The target was the bacterial 3-oxoacyl-[acyl-carrier-protein] reductase FabG, with the sequence: MPYLQNQVAIVTGASRGIGREITHQLMARGIFVCAGVRDPSIERRAVERHRATDLYREINLDVTQLDSVHKAVQDVLSVFGRIDILVNNAGVSDGENDALRLDLEVFKEVMDVNLLGAWRLSEAVIPAMTINNYGRIVNMSSTLGSLHHMNRATEPVYRISKAAINALTRVFAARLSDTGILVNAASPGWVRTDLGGPNAPRSVQQGADTPVWLATLPEGGPSGGLFYDRAPLEW

The starting design was a 75-residue minibinder, with the sequence: LSGMKESEYIEYEYQVLKTALYAQRERNIAAILAQKGKLSDKEIEAIIKDFKKEFKRKMKFLEDIRERQKAEAAK

In silico complex, binder last:
């Protein structure tokens, strides 16, 4: 058992919006957060001179590139010796798109980031979580991906990608059911971010609350669920 | 999805777990050595000995699993 060591989290899409707020709230709980960004800048070096006291480290992570995923996981493990929490928050939307006029390149891009990115990261971290028989994997989903509530055709590729993330959550939770690894999905609701726009009713603090709760569940907590405001949401 | 052959994935898992075990040992030793003045030298030595024993046991288990998986993949 490691002595006096903080838990270690990887958060993807952590530079802004809900991902940044999730990072701040995890840090406030004494968790080391490895913030996944593409091509970290000079600011990365400035942060690094105080990272032990700041509970924060930027890592270069492109969720669409398997070599980048493997290197990022290896780098985190070489420094910390553990990965306890994965928050799959990186995501993109197809914006204005017509379901009856599919743009195949947009489809491939959205699915590669939103679904396969989460899949690659989850596969890559699970061996490390297995060695400690502990893990919390949180997949950022959306109410837009809830089949129960799906009665509009806006952002059709995004909706499908988030429904697929819900299925991935169930598959991984089932596969890991005899372990201390919990796998859940969270809808943040409609949040005031660059993606959600200024008219969204929820703050980033509200959007981050449920993912952070799922990421910090005690032993015996739920697994294989979709949650909104810490309560079950229909699939 | 990875496009990795089973043997390549076995090697990836092995390297991940090996890296984690070495880093855990190094961090645990460093943390206990930082307790000088709060713990006696004898207490520190005993705890480090336990870390090394646990590391050796876990590495043996990891090597055994790797060899078993490689043998299964060769079928």
């Amino acid at each position: 058992m490691p002595y006096l060591q903080n838990q270690v989290a990887i958060v993807t899409g952590a530079s802004r919006g809900i991902g940044r707020e999730i990072t701040h709230q995890l840090m406030a709980r004494g968790i080391f957060v490895c913030a996944g960004v593409r091509d970290p800048s000079i600011e990365r070096r400035a942060v690094e001179r105080h990272r032990a006291t700041d509970l924060y480290r930027e890592i270069n992570l492109d969720v669409t590139q398997l070599d980048s995923v493997h290197k990022a996981v290896q780098d985190v493990l070489s420094v910390f010796g553990r990965i306890d929490i994965l928050v799959n928050n990186a995501g993109v939307s197809d914006g204005e798109n017509d379901a009856l006029r599919l743009d195949l390149e947009v489809f491939k891009e959205v699915m590669d980031v939103n679904l396969l990115g989460a899949w690659r990261l989850s596969e890559a971290v699970i061996p490390a979580m297995t060695i400690n028989n502990y893990g919390r994997i949180v997949n950022m989903s959306s109410t837009l991906g809830s089949l129960h509530h799906m009665n509009r055709a806006t952002e059709p590729v995004y909706r499908i990608s988030k429904a697929a993330i819900n299925a991935l959550t169930r598959v991984f939770a089932a596969r890991l059911s005899d372990t201390g690894i919990l796998v859940n999905a969270a809808s943040p609701g409609w949040v005031r971010t660059d993606l959600g726009g200024p008219n969204a009713p929820r703050s980033v603090q509200q959007g981050a609350d449920t993912p952070v709760w799922l990421a910090t569940l005690p032993e015996g907590g739920p697994s294989g669920g979709l949650f909104y405001d810490r309560a079950p949401l229909e699939w | 999805l990875s496009g990795m052959k089973e043997s390549e994935y076995i090697e990836y898992e092995y390297q991940v777990l090996k890296t984690a075990l070495y880093a855990q040992r190094e961090r645990n030793i460093a943390a206990i050595l930082a307790q000088k003045g709060k713990l006696s030298d004898k207490e520190i030595e005993a705890i480090i000995k336990d870390f090394k024993k646990e590391f050796k046991r876990k590495m043996k288990f990891l090597e055994d699993i790797r060899e078993r998986q490689k043998a299964e993949a060769a079928k």

In the starting model, the binder's first helix lay across a largely helical surface that included target His70, Gln74, Leu77, Pro127 and Ile131, while its second helix reached target Tyr3. All structures and changes in binding described here were computed, not measured. Each step introduced one or more substitutions into the template, the best design up to that point.

## Step 1: L17F

Leu17, in the binder's first helix, packed against target Pro127 and Ile131. The main predicted consequence of L17F was a weaker interaction with the target, and the template was kept. The variant could not be placed reliably, but a rigid aromatic ring may have fitted this hydrophobic patch less well than an aliphatic chain.

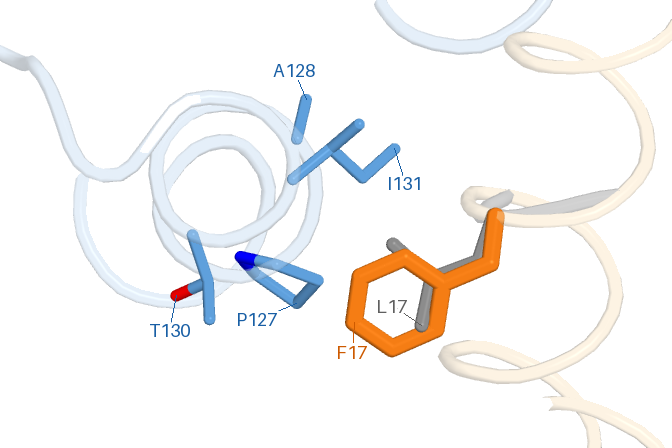
L17F beside target Pro127, Ala128, Thr130 and Ile131, with the old side chain in gray, the new one in orange and target residues in blue. Each close-up shows one of several predicted models, with close polar atoms joined by dashes; the text goes by what most predictions agree on, which may be fewer bonds.

## Step 2: A20T

Binder Ala20, one turn further along, only grazed target Leu77 and Gly81. With A20T, predicted binding stayed about level, and the template stood. Threonine added marginal contacts with target Ala128 and Ile131, suggesting that a slightly larger residue could be accommodated but gained little.

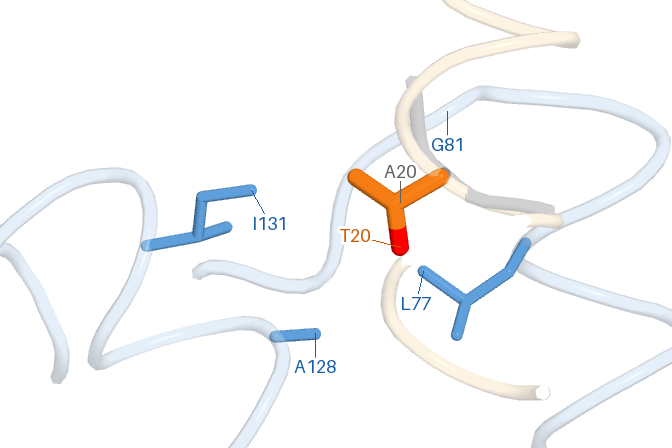
A20T with target Leu77, Gly81, Ala128 and Ile131.

## Step 3: Y12E/A23H

In the first helix, binder Tyr12 packed against target His70 and Ala124 and hydrogen-bonded to the latter's backbone, while binder Ala23 brushed target Leu77, Ser78 and Gly81. Against the template, the Y12E/A23H variant was predicted to be the weaker binder and was dropped. No dependable pose emerged, and losing the tyrosine ring could not be separated from adding bulk at position 23.

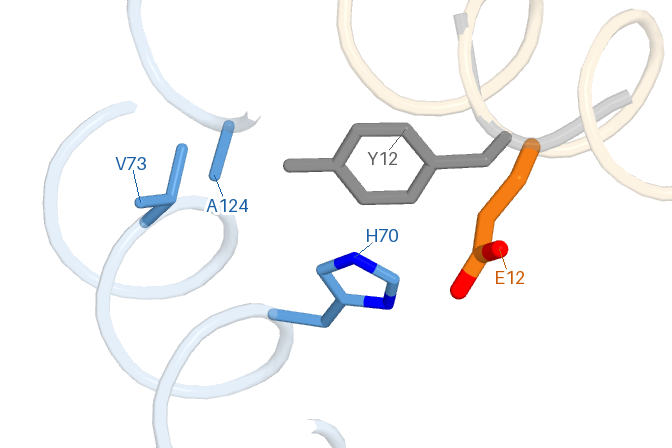
Y12E laid onto the template's pose, with target His70, Val73 and Ala124.

## Step 4: Y12D/E13I/A31E

Binder Tyr12 was replaced again, along with two residues of the same helix: Glu13, which rested on target Pro127, and Ala31, which just reached target Tyr3. Y12D/E13I/A31E did not appreciably alter the computed association and was not adopted. The binding mode was uncertain, leaving unexplained why tyrosine could be lost here without evident cost.

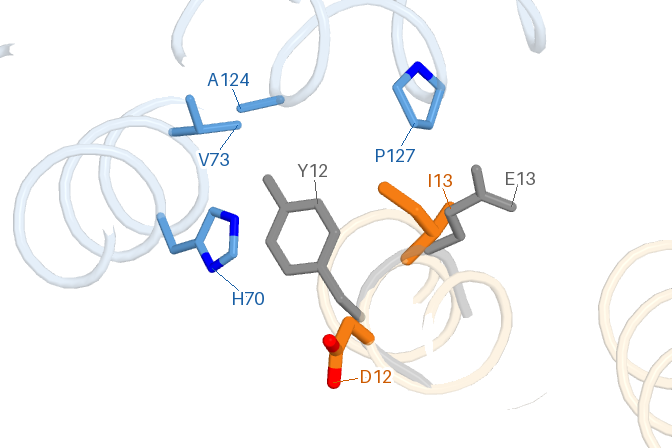
Y12D and E13I laid onto the template's pose, with target His70, Val73, Ala124 and Pro127.

## Step 5: Y12M/N28E/F51W

Besides Tyr12, this step changed binder Asn28 in the first helix and Phe51 in the second, which contacted target Pro2 and Tyr3, respectively. The modelled effect of Y12M/N28E/F51W was reduced target engagement, so the template remained. Without a trustworthy pose, the loss could not be traced to any one substitution.

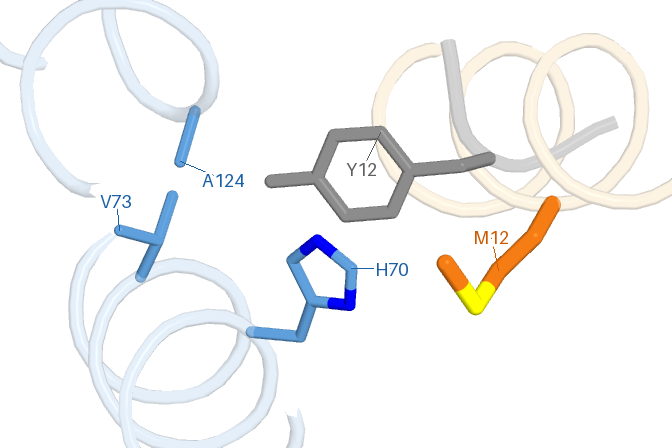
Y12M with target His70, Val73 and Ala124.

## Step 6: M4F/E13I/V16T

Met4, in the binder's opening loop, lay against target His70, while binder Glu13 and Val16 met target Pro127 and Leu77, respectively. M4F/E13I/V16T was predicted to make a poorer binder and was set aside. Its placement was unresolved. A threonine hydroxyl beside the nonpolar target Leu77 was one possible, untested, cause.

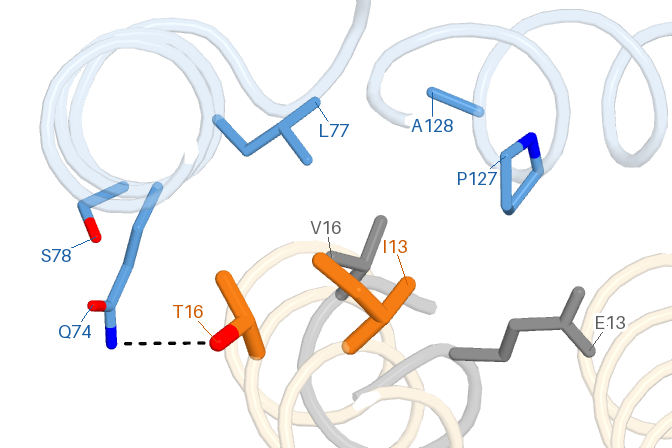
V16T and E13I with target Gln74, Leu77, Ser78, Pro127 and Ala128.

## Step 7: L17M/E26R/F51I

Binder Leu17 sat on target Pro127 and Ile131, and binder Phe51 on target Tyr3, whereas Glu26 in the binder's first helix had no consistent partner. The notable result of L17M/E26R/F51I was a much stronger predicted interaction, and this variant became the template.

Binder Arg26 hydrogen-bonded to the backbone of target Ser78 and Val79, and binder Met17 kept the leucine's partners. Binder Ile51 made no lasting contact, and binder Leu21 left target Ile131. Arginine is long and can donate hydrogen bonds to backbone carbonyls, as glutamate cannot, so it plausibly contributed, although its effect was not isolated.

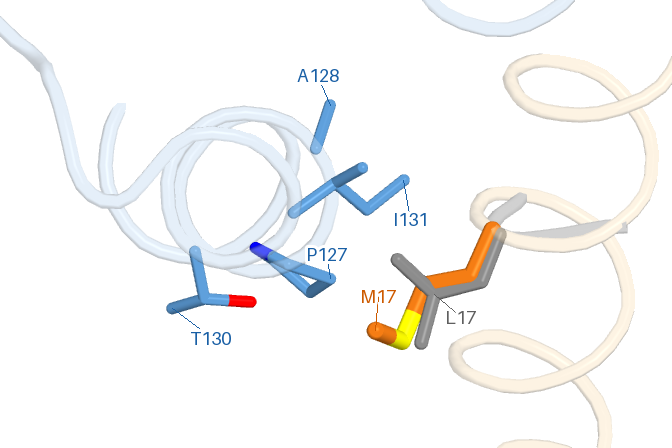
L17M with target Pro127, Ala128, Thr130 and Ile131.

## Step 8: L1M/Y12P/A23G

In the new template, the binder's terminal Leu1 touched target Leu116 and Trp119, its Tyr12 still held target His70 and Ala124, and its Ala23 met target Ser78. With L1M/Y12P/A23G, predicted binding fell sharply, and the variant was discarded. No convincing complex was obtained. Proline and glycine both tend to destabilize helices, and may have disrupted the one carrying most of the interface.

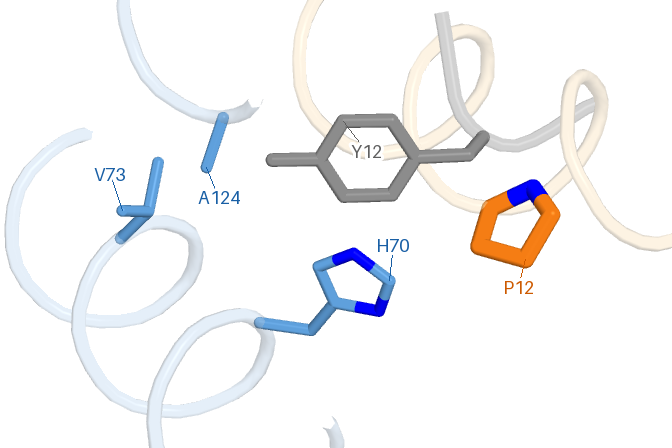
Y12P with target His70, Val73 and Ala124.

## Step 9: E13Y/Q15S/R27G

Along the first helix, binder Glu13 contacted target Pro127, binder Gln15 skimmed target Gln74, and binder Arg27 packed against target Phe80 while hydrogen-bonding to the backbone of target Val79 and Phe80. The E13Y/Q15S/R27G variant was expected to bind more weakly than the template, which was retained.

Binder Tyr13 stayed on target Pro127 and binder Ser15 hydrogen-bonded to target Gln74, but the glycine merely approached target Leu4. Binder Met4, Ala23 and Arg26 each lost a contact too. Removing the arginine probably outweighed the new bond, though it was not tested alone.

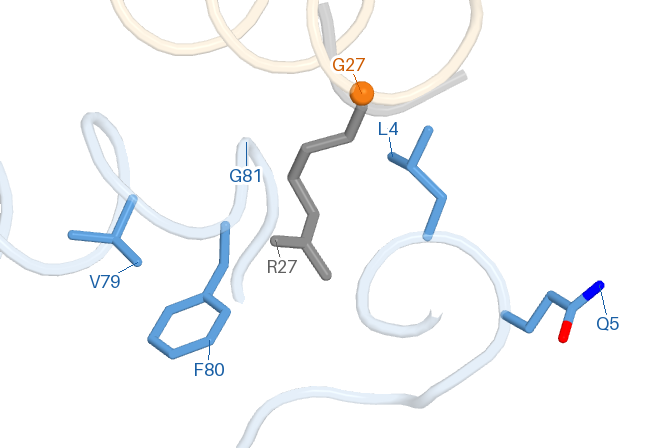
R27G with target Leu4, Gln5, Val79, Phe80 and Gly81.

## Step 10: Q15N

Binder Gln15, in light contact with target Gln74, was shortened by one methylene group. Q15N left the predicted association essentially unaltered and was not carried forward. Asparagine made the same glancing contact, consistent with a peripheral position.

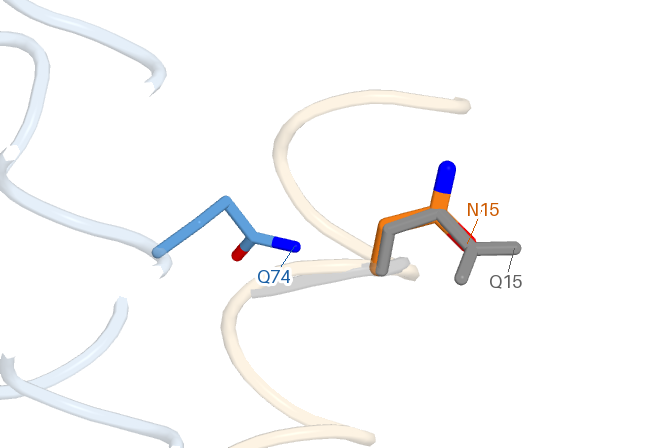
Q15N with target Gln74.

## Step 11: A23V

Binder Ala23 packed against target Ser78 alone. The computed effect of A23V was improved target engagement, and the variant became the template.

Valine reached target Phe80 and Gly81 as well as Ser78, its two extra methyl groups probably filling space where the target helix ended. Elsewhere, binder Tyr12 gained packing on target Gln74, binder Leu21 returned to target Ile131, and binder Gln24 hydrogen-bonded to target Asn132, while binder Leu1 and Thr19 lost contacts.

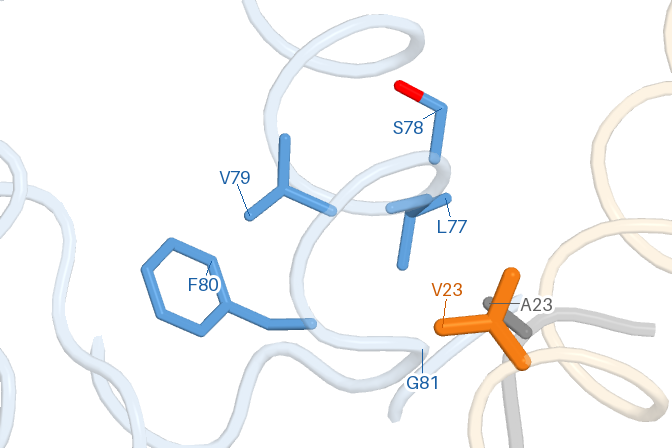
A23V with target Leu77, Ser78, Val79, Phe80 and Gly81.

## Step 12: G3A/N28H/L62F

Gly3 in the binder's opening loop had no stable partner, binder Asn28 now lay on target Leu4, and Leu62 in the binder's second helix scarcely reached target Ile131. G3A/N28H/L62F yielded a poorer predicted binder and was rejected.

The alanine remained free, the histidine moved to target Tyr3, and the phenylalanine packed against target Ile131. Although other contacts formed, those just gained by binder Tyr12, Leu21 and Gln24 disappeared, which may explain the decline.

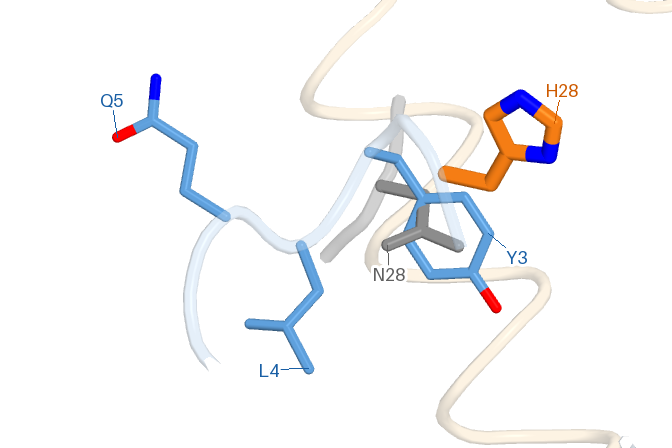
N28H with target Tyr3, Leu4 and Gln5.

## Step 13: A20L/L21S

Binder Ala20 was by now seated against target Leu77 and Gly81, and binder Leu21 against target Ile131. The central finding for A20L/L21S was a greatly weakened predicted interaction, so the template stood. The variant had no credible pose. Leucine may have been too large for position 20, while serine would have given up hydrophobic packing.

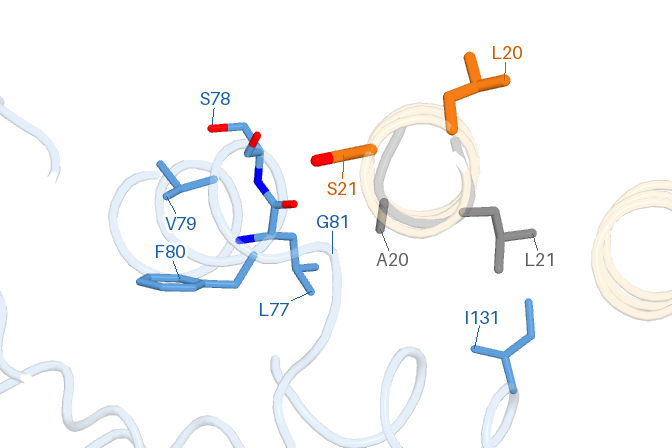
A20L and L21S laid onto the template's pose, with target Leu77 to Gly81 and Ile131.

## Step 14: M17R/A20Q/F61M

Binder Ala20 was changed together with binder Met17, which covered target Pro127, Ala128 and Ile131, and binder Phe61, which met target Ile131 from the second helix. With M17R/A20Q/F61M, computed binding dropped steeply, and nothing was kept. The geometry was uncertain, but a charge on the hydrophobic patch and crowding at position 20 were both plausible causes.

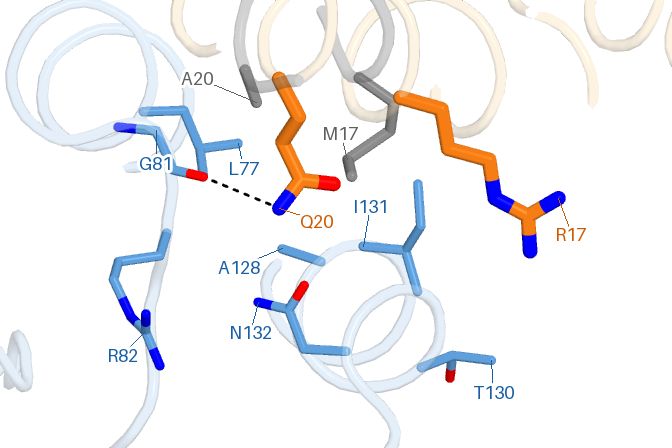
A20Q and M17R with target residues including Leu77, Gly81, Ala128 and Ile131.

## Step 15: Y12R/M17L

Binder Tyr12 now packed against and hydrogen-bonded to target Gln74, while binder Met17 lay on the patch around target Pro127. Compared with the template, Y12R/M17L was predicted to be the stronger binder and replaced it.

The arginine found no persistent partner, and the restored leucine contacted target Pro127 and Ala128. Further away, binder Asn28 hydrogen-bonded to target Gln5, and binder Ala31 and Ile51 settled on target Leu4. The local contacts did not explain the gain, which may have reflected a shift in the binder's seating.

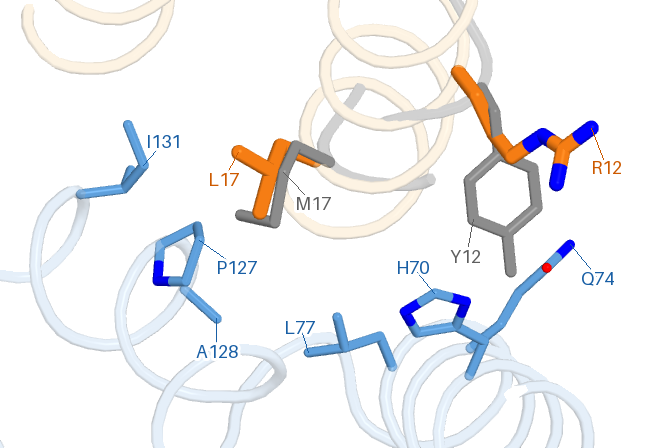
M17L and Y12R with target His70, Gln74, Leu77, Pro127, Ala128 and Ile131.

## Step 16: A20L/Q24F/L39H

Binder Ala20 faced target Leu77 and Gly81. One turn on, binder Gln24 hydrogen-bonded to target Asn132 and the backbone of target Gly81, while Leu39 in the binder's connecting loop touched target Tyr3. A20L/Q24F/L39H severely weakened the modelled association and was discarded. No pose was secure, but phenylalanine could not have replaced the glutamine's hydrogen bonds, and a large residue at position 20 again accompanied a large loss.

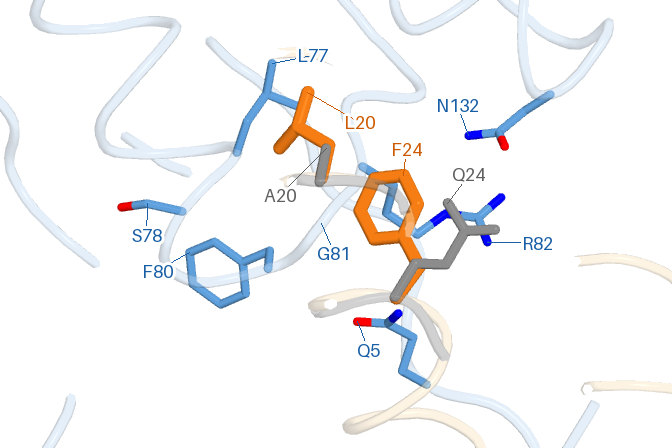
Q24F and A20L laid onto the template's pose, with target residues including Leu77, Gly81 and Asn132.

## Step 17: E13I/A31F/F61Y

Binder Glu13 rested on target Pro127, binder Ala31 on target Leu4, and binder Phe61 on target Thr130 and Ile131. The predicted effect of E13I/A31F/F61Y was reduced engagement, leaving the template unchanged.

The isoleucine kept target Pro127 and the new phenylalanine added target Gln5, but the tyrosine lost target Thr130, and binder Ile51 lost target Leu4. A ring at position 31 may have displaced neighbouring packing, or the hydroxyl at 61 may have suited its surroundings poorly.

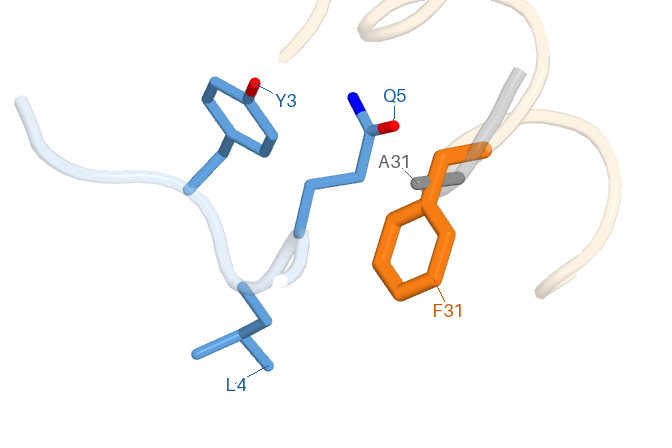
A31F with target Tyr3, Leu4 and Gln5.

## Step 18: R12Y/I32V/I51V

Binder Arg12 had no regular contact, Ile32 in the binder's first helix packed against target Tyr3 and Leu4, and binder Ile51 against target Leu4. R12Y/I32V/I51V made a better predicted binder and was adopted.

The tyrosine regained its packing and hydrogen bond with target Gln74, while both valines touched the target only lightly. The backbone of binder Leu1 and Ser2 hydrogen-bonded to target Asp67, and binder Leu1 met target His70. These gains may have outweighed the lighter packing, but since step 15 had improved while removing Tyr12, its value probably depended on context.

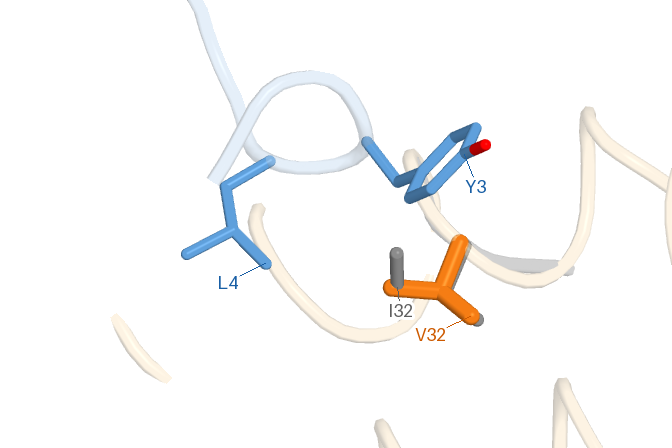
I32V with target Tyr3 and Leu4.

## The resulting design and the target's preferences

The best design overall came from step 18: LSGMKESEYIEYEYQVLKTALYVQRRRNIAAVLAQKGKLSDKEIEAIIKDVKKEFKRKMKFLEDIRERQKAEAAK

It differed from the start by A23V/E26R/I32V/F51V and was predicted to bind far more strongly, through a confidently modelled interface.

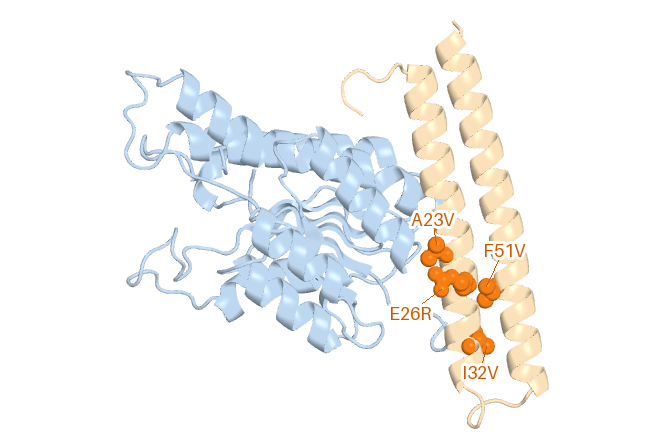
The final complex, with the target in pale blue, the binder in pale orange and side chains differing from the start as orange spheres.

The predictions favored a binder helix with medium-sized aliphatic side chains: Val16 on target Leu77, Leu17 on target Pro127 and Ala128, Leu21 on target Ile131, and Val23 on target Ser78, Phe80 and Gly81. Of all the substitutions, only A23V was shown to help by itself. Binder position 17 also appeared to accept methionine, and position 20 suited a small residue, alanine or threonine. From the second helix, binder Lys58, Phe61 and Leu62 enclosed target Ile131.

Around this core, the predictions favored hydrogen-bonding side chains: binder Gln24 toward target Gly81 and Asn132, binder Arg27 and Asn28 toward target Gln5, and, less strictly, binder Tyr12 toward target Gln74. Binder Arg26 accompanied the largest gain, although its backbone bonds were not evident in the final interface.

The predictions disfavored phenylalanine at binder position 17. On the weaker evidence of combined substitutions, they also argued against large residues at 20, charged or polar residues at 17 and 21, removal of the hydrogen-bond donors at 24 and 27, and proline or glycine within the first helix.